Client: Which surface of the target does this binder cover?

Consultant: The target is a nitroreductase domain-containing protein from Jeotgalibaca, and the binder sits on a patch built mostly from loops. The patch mixes greasy and aromatic side chains, open stretches of backbone and a cluster of acidic residues. Everything here, shapes and outcomes alike, comes from a structure prediction model and may not hold for real binding.

Client: These are the two chains, the second a minibinder of 90 residues.
Target: MNFRRAVIINRPVERFSSFELSDAQIESIILAGLATPIPTDLYKKFHITFYKEQSDSKNSGPVNIVISLKDEEEQKESKYLFAGMIMGQMQLAVTSLLLGYKYITDSQELSELSTPDQKEKIGIPTNYTPIQKLQIGYPAEEVRDRDGLENSVLARRFV
Starting binder: GLSARDAEALIKALIDGNGGGDAHAAVFQALPVIFRQHDAVPPAAVDFFARHSDLESVERYLRRMIRNEDDPDVARNLQALLRRVEEAAR

Consultant: In the starting model, two binder helices do most of the work. On helix 2, H24 and F28 lie against the target's F19 and Y138. On helix 4, Y61, R64, M65 and N68 meet the target's L98, while R63 and R67 form salt bridges with its E142. This is the first running best.

Client: Take F28I/R67Y first, one change on each helix. What happens?

Consultant: The variant is less likely to bind, by the model. F28 packs against the target's F19 and Y138, and R67 pairs with its E142. The model gives no reliable placement for the new side chains, so their contacts can't be read. A plausible reason is that tyrosine has no positive charge to offer E142, but the two changes can't be separated.

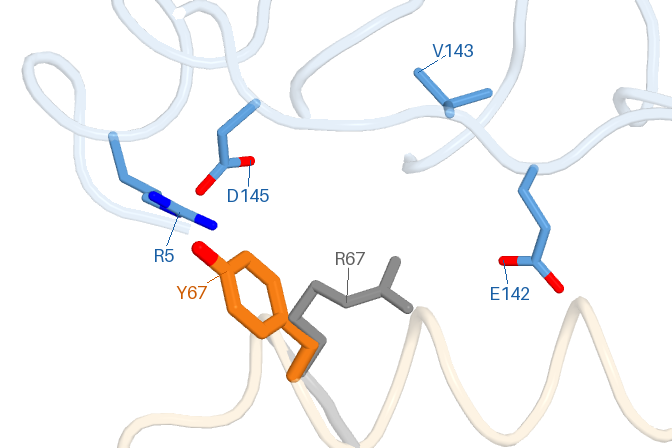
R67Y, laid onto the earlier design's pose, near the target's R5, E142, V143 and D145, with the old side chain gray, the new one orange and the target's residues blue. Dashes in these pictures mark polar contacts in a single prediction; a bond that most other predictions lack is treated as absent in the text.

Client: And Y61Q alone, on helix 4?

Consultant: It is a poorer predicted binder. Y61 hydrogen-bonds through its side chain to the backbone of the target's L97 and packs on L98 and Y138. Glutamine can still hydrogen-bond, but it lacks the aromatic ring, which may be what costs it here. Its own pose is too uncertain to check.

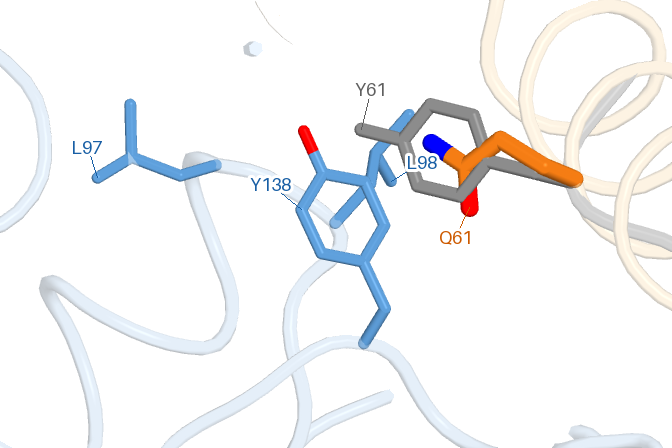
Y61Q, laid onto the earlier design's pose, near the target's L97, L98 and Y138.

Client: What about H24Q/Q29H, both on helix 2?

Consultant: Predicted binding is weaker. H24 packs on the target's F19 and Y138 and hydrogen-bonds to the backbone of E20, whereas Q29 only comes near the target's Q25. H24 therefore has more to lose, and a glutamine there would give up an aromatic ring facing two others. That is an inference, since the variant's pose is unclear.

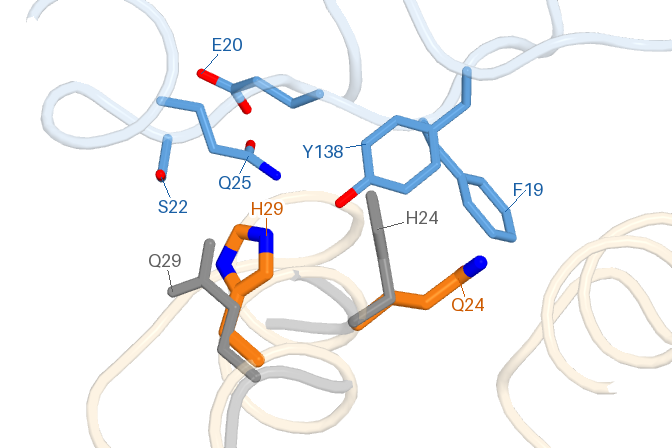
H24Q and Q29H, laid onto the earlier design's pose, near the target's F19, E20, S22, Q25 and Y138.

Client: Next, M65R/R67Q on helix 4.

Consultant: This variant, too, is less likely to bind, by the model. M65 lies on the target's L98, and R67 holds the salt bridge with E142. The pair puts a charge where a greasy side chain met leucine and removes one that faced an acid, which probably suits neither spot. No dependable pose shows which change matters more.

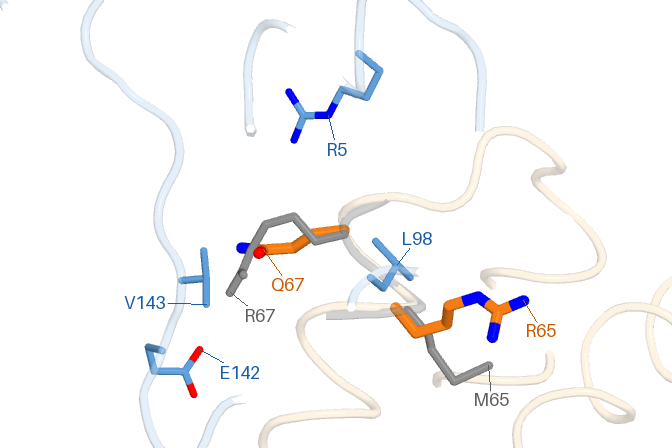
M65R and R67Q, laid onto the earlier design's pose, near the target's R5, L98, E142 and V143.

Client: R60I removes a positive charge on helix 4, close to the target's E141 and E142. How does it do?

Consultant: It is a better predicted binder, and R60I is carried forward. R60 packs on the target's A140, E141 and E142; I60 keeps the two glutamates. Nearby, Y61 now reaches P139 and R64 also hydrogen-bonds to the backbone of L99, though H24 loses Y138. Losing a charge beside acids would not normally help, so perhaps a compact, greasy side chain simply fits this edge better.

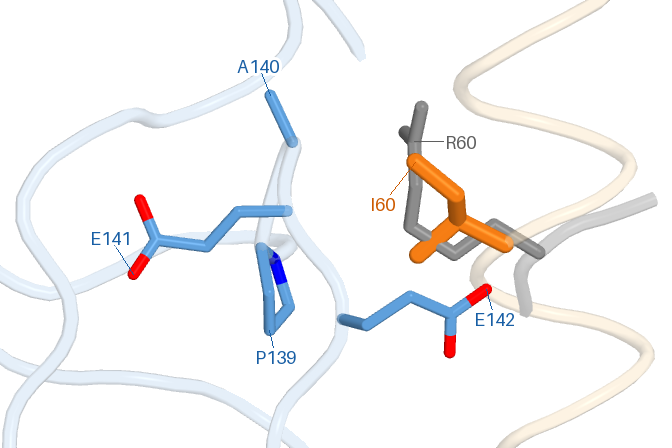
R60I beside the target's P139, A140, E141 and E142.

Client: With I60 in place, what does G21V do at the start of helix 2?

Consultant: Nothing much: the prediction is about level, and the running best stays. G21 is merely close to the target's E20, and V21 makes no lasting contact. The binder's D22 ends up near E20, two negative charges together, yet the overall prediction hardly moves.

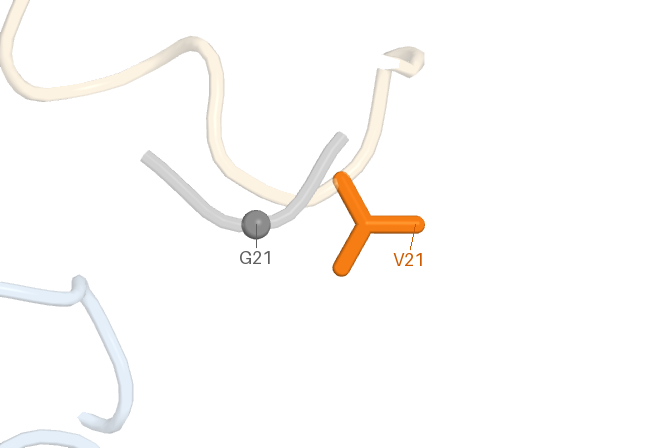
G21V, with the old binder laid onto the new pose and no target residue close enough to be drawn.

Client: Then I60T/R63H, side by side on helix 4?

Consultant: Predicted binding is about the same, so neither change is kept. T60 touches the target's A140 and E141 in place of E141 and E142, while H63 loses the salt bridge with E142. Elsewhere, D22 gains a hydrogen bond to the backbone of E20 and R64 reaches P139, but H52 leaves F19 and Y61 drops its bond to L97. Gains and losses may roughly cancel.

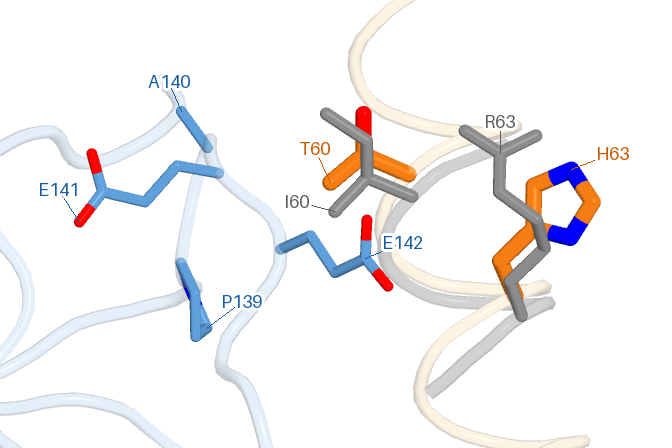
I60T and R63H beside the target's P139, A140, E141 and E142.

Client: H52Y/D54Y places two tyrosines in the loop before helix 4. Does the target respond?

Consultant: Not noticeably; the variant is as likely to bind as the running best, which stands. H52 packs on the target's F19, but Y52 finds no stable partner. Y54 takes over F19, which D54 only approached. One aromatic contact seems to stand in for another.

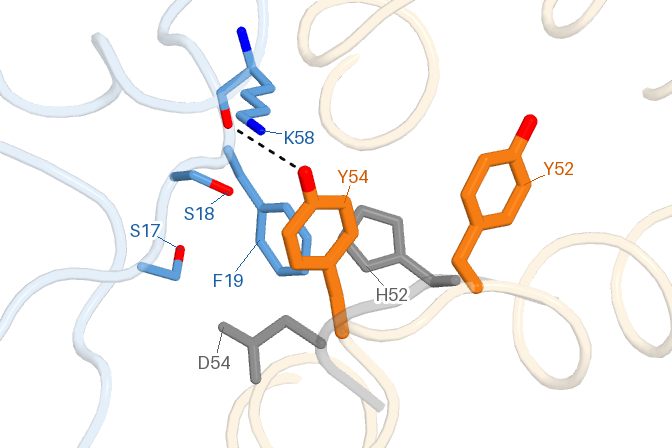
H52Y and D54Y near the target's S17, S18, F19 and K58.

Client: And A25L/F28Y, back on helix 2?

Consultant: This is a poorer predicted binder. L25 packs on the target's Q25, where A25 was only nearby, but Y28 keeps Y138 and loses F19. The binder's D54 and S57 both gain hydrogen bonds to S17, and I60 gains A140, while Y61 lets go of P139 and N68 of L98. Losing the ring-to-ring contact with F19 may outweigh the gains, though the pair hides each change's share.

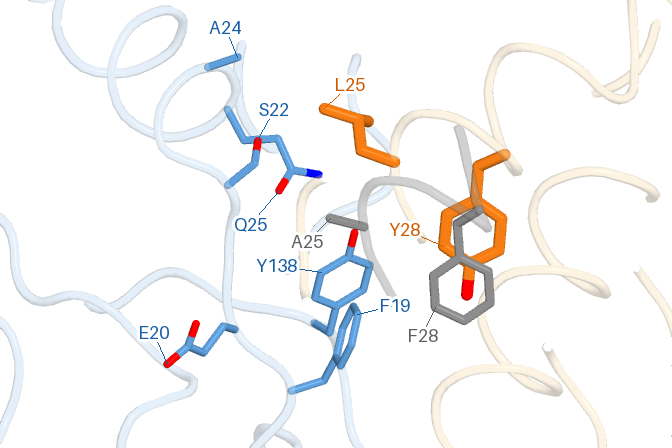
A25L and F28Y near the target's F19, E20, S22, A24, Q25 and Y138.

Client: Y61Q returns, now joined to R64Y. Does the company matter?

Consultant: Apparently so: this variant is far more likely to bind, by the model, and both changes are carried forward. Q61 hydrogen-bonds to the backbone of the target's L98 and still packs on Y138. Y64 covers L98, L99, P139 and V143, where R64 packed on L98 and V143 only, and it keeps a bond to the backbone of L99. A broad aromatic side chain probably suits this greasy pocket better than a charged one. Y61Q alone did worse on the earlier background, but R64Y was never tried alone, so the credit stays with the pair.

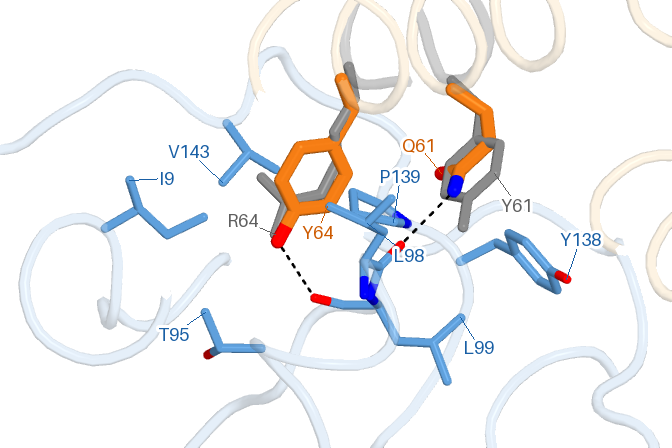
Y61Q and R64Y near the target's I9, T95, L98, L99, Y138, P139 and V143.

Client: Y64F/D70F would keep the ring at 64 but drop its hydroxyl. Is that enough?

Consultant: No, predicted binding is weaker. F64 keeps every packing contact and adds the target's I9, but the hydrogen bond to the backbone of L99 is gone. F70 makes no steady contact, and D70 had only been near N2. The lost hydroxyl is a likely cause, though D70F may contribute.

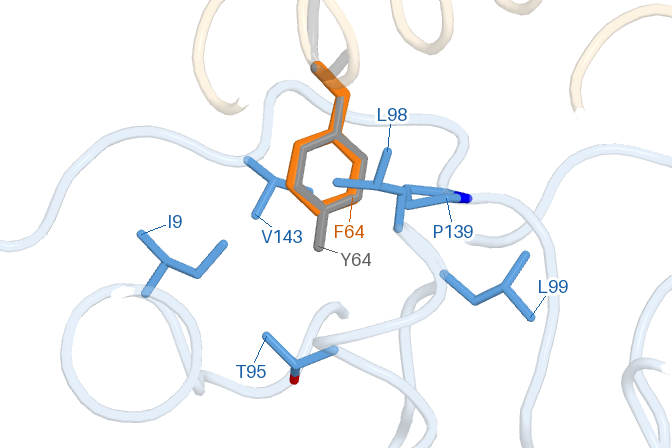
Y64F near the target's I9, T95, L98, L99, P139 and V143.

Client: What about Y64K, with nothing else altered?

Consultant: It is a much poorer predicted binder. Here the effect belongs to position 64 alone. Lysine has no ring to lay over L98, L99, P139 and V143, and its charge is likely unwelcome among them. The model offers no trustworthy pose for K64.

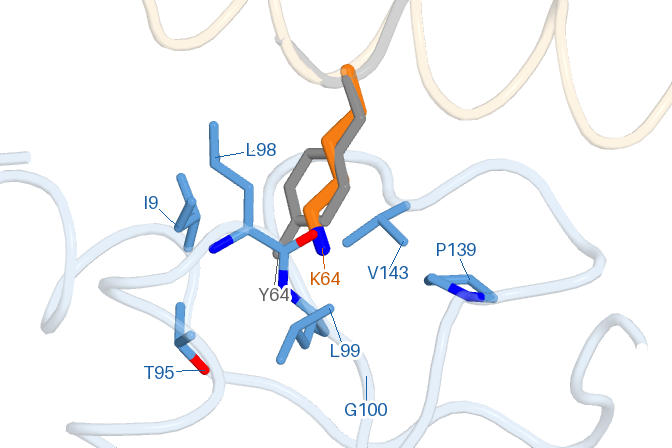
Y64K, laid onto the earlier design's pose, near the target's I9, T95, L98, L99, G100, P139 and V143.

Client: F28Y/Q61L touches both helices. How does that go?

Consultant: Predicted binding is much weaker. Y28 swaps the target's F19 for L98, keeps Y138 and hydrogen-bonds to the backbone of L98. L61 packs on F19 and Y138 but can't make Q61's hydrogen bond. Around them, A25 loses Y138, Y64 loses L99 and M65 loses L98, while D70 gains a bond to N2. The pair seems to disturb its neighbours, and neither change can be blamed alone.

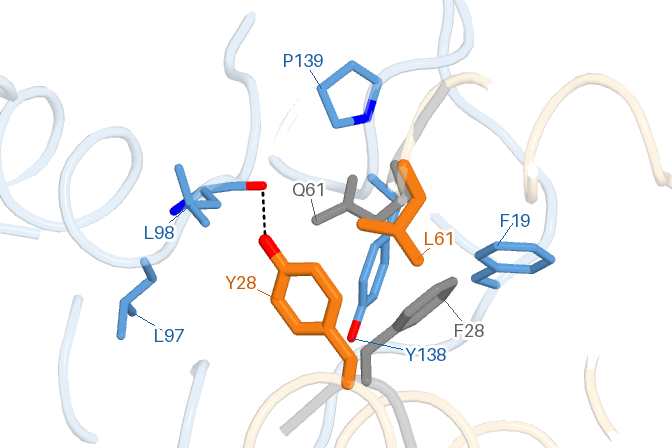
F28Y and Q61L near the target's F19, L97, L98, Y138 and P139.

Client: I60R/N68D puts arginine back at 60. Does it now fit?

Consultant: It is far less likely to bind, by the model. I60 packs on the target's A140, E141 and E142, and N68 on M1 and L98. The direction at 60 agrees with the earlier gain from R60I, but N68D came along and the new contacts can't be read, so the size of the drop has no clear owner.

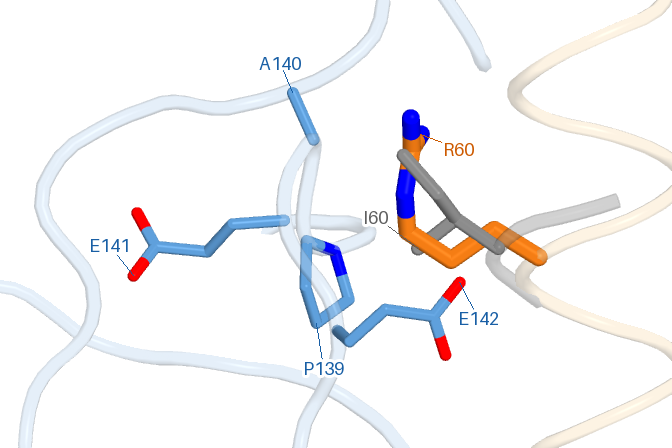
I60R beside the target's P139, A140, E141 and E142.

Client: On helix 2, D22L/A25S trades a charge for a greasy side chain and adds a hydroxyl. Any effect?

Consultant: Yes, it is a better predicted binder, and both changes are carried forward. L22 packs on the target's E20, which D22 only approached. S25 keeps the contact with Y138 and adds hydrogen bonds to Q25 and Y138. Removing a negative charge from beside E20 probably helps, but the share of each change is unknown.

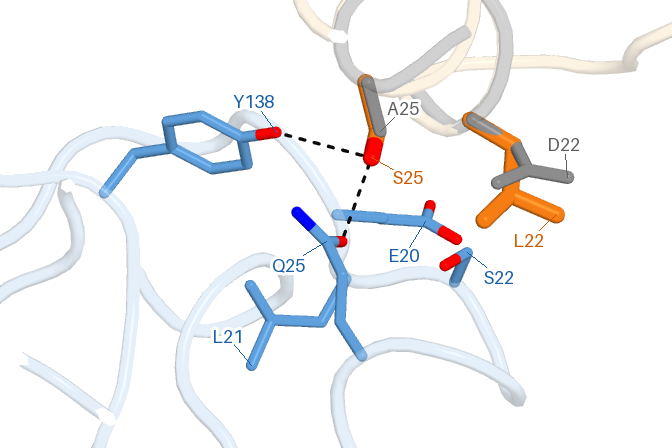
D22L and A25S near the target's E20, L21, S22, Q25 and Y138.

Client: And F28S/I60L?

Consultant: Predicted binding is much weaker. S28 has no lasting contact, so the packing on the target's F19 and Y138 disappears; L60 touches the same three residues as I60. The missing ring is the likelier culprit. Still, R63 also loses its salt bridge with E142 and Y64 its bond to L99, so L60 isn't cleared.

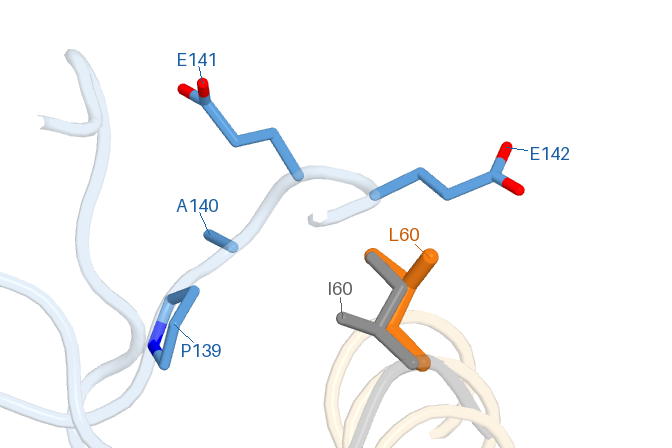
I60L beside the target's P139, A140, E141 and E142.

Client: S57G, at the start of helix 4?

Consultant: The prediction is essentially unchanged, and the running best stays. S57 packs on the target's F19, while G57 is only near it. D54 now packs on F19 and I60 reaches P139, which may make up for the small loss.

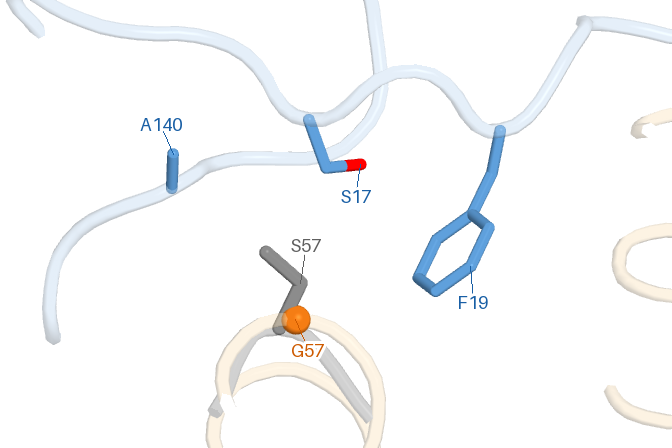
S57G near the target's S17, F19 and A140.

Client: Which design is best overall?

Consultant: The one carrying D22L/A25S/R60I/Y61Q/R64Y, which is far more likely to bind than the starting design, by the model.
Best design: GLSARDAEALIKALIDGNGGGLAHSAVFQALPVIFRQHDAVPPAAVDFFARHSDLESVEIQLRYMIRNEDDPDVARNLQALLRRVEEAAR

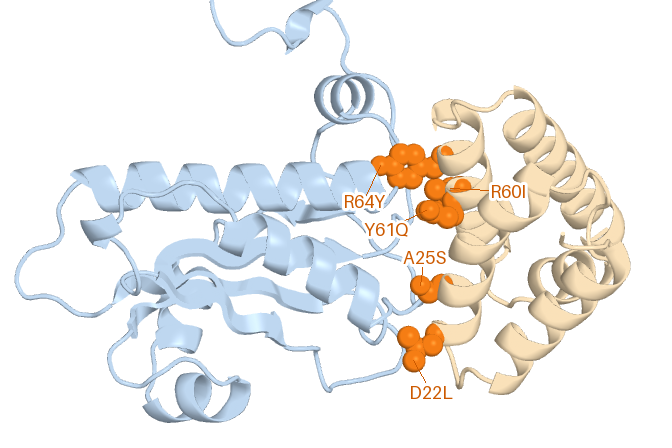
The whole complex, with the target pale blue, the binder pale orange and the side chains that differ from the start shown as orange spheres.

Client: So what does this target want from a binder?

Consultant: The predictions favor an aromatic anchor on helix 2 and a mostly greasy face on helix 4, edged with positive charge. F28 sits against the target's F19 and Y138; isoleucine, tyrosine and serine all came with poorer predictions there, though always beside another change. Position 64 wants tyrosine, whose ring covers L98, L99, P139 and V143 while its hydroxyl bonds to the backbone of L99. Lysine is clearly disfavored, and phenylalanine looks weaker, with some doubt.

Client: And the other positions?

Consultant: At 60, isoleucine is favored over arginine despite the acidic neighbours; threonine held level beside R63H, and leucine remains unresolved. Q61 is favored together with Y64, not as a lone change in the starting design. L22 and S25 suit the edge near E20, Q25 and Y138, as a pair. R67 is worth keeping opposite E142, since both variants that removed it did worse, each with a second change; R63 looks less critical. Positions 21, 52, 54 and 57 tolerate the changes tried. What to avoid is a charge in the greasy pocket around L98 and L99, a negative charge beside E20, and the loss of the ring at 28.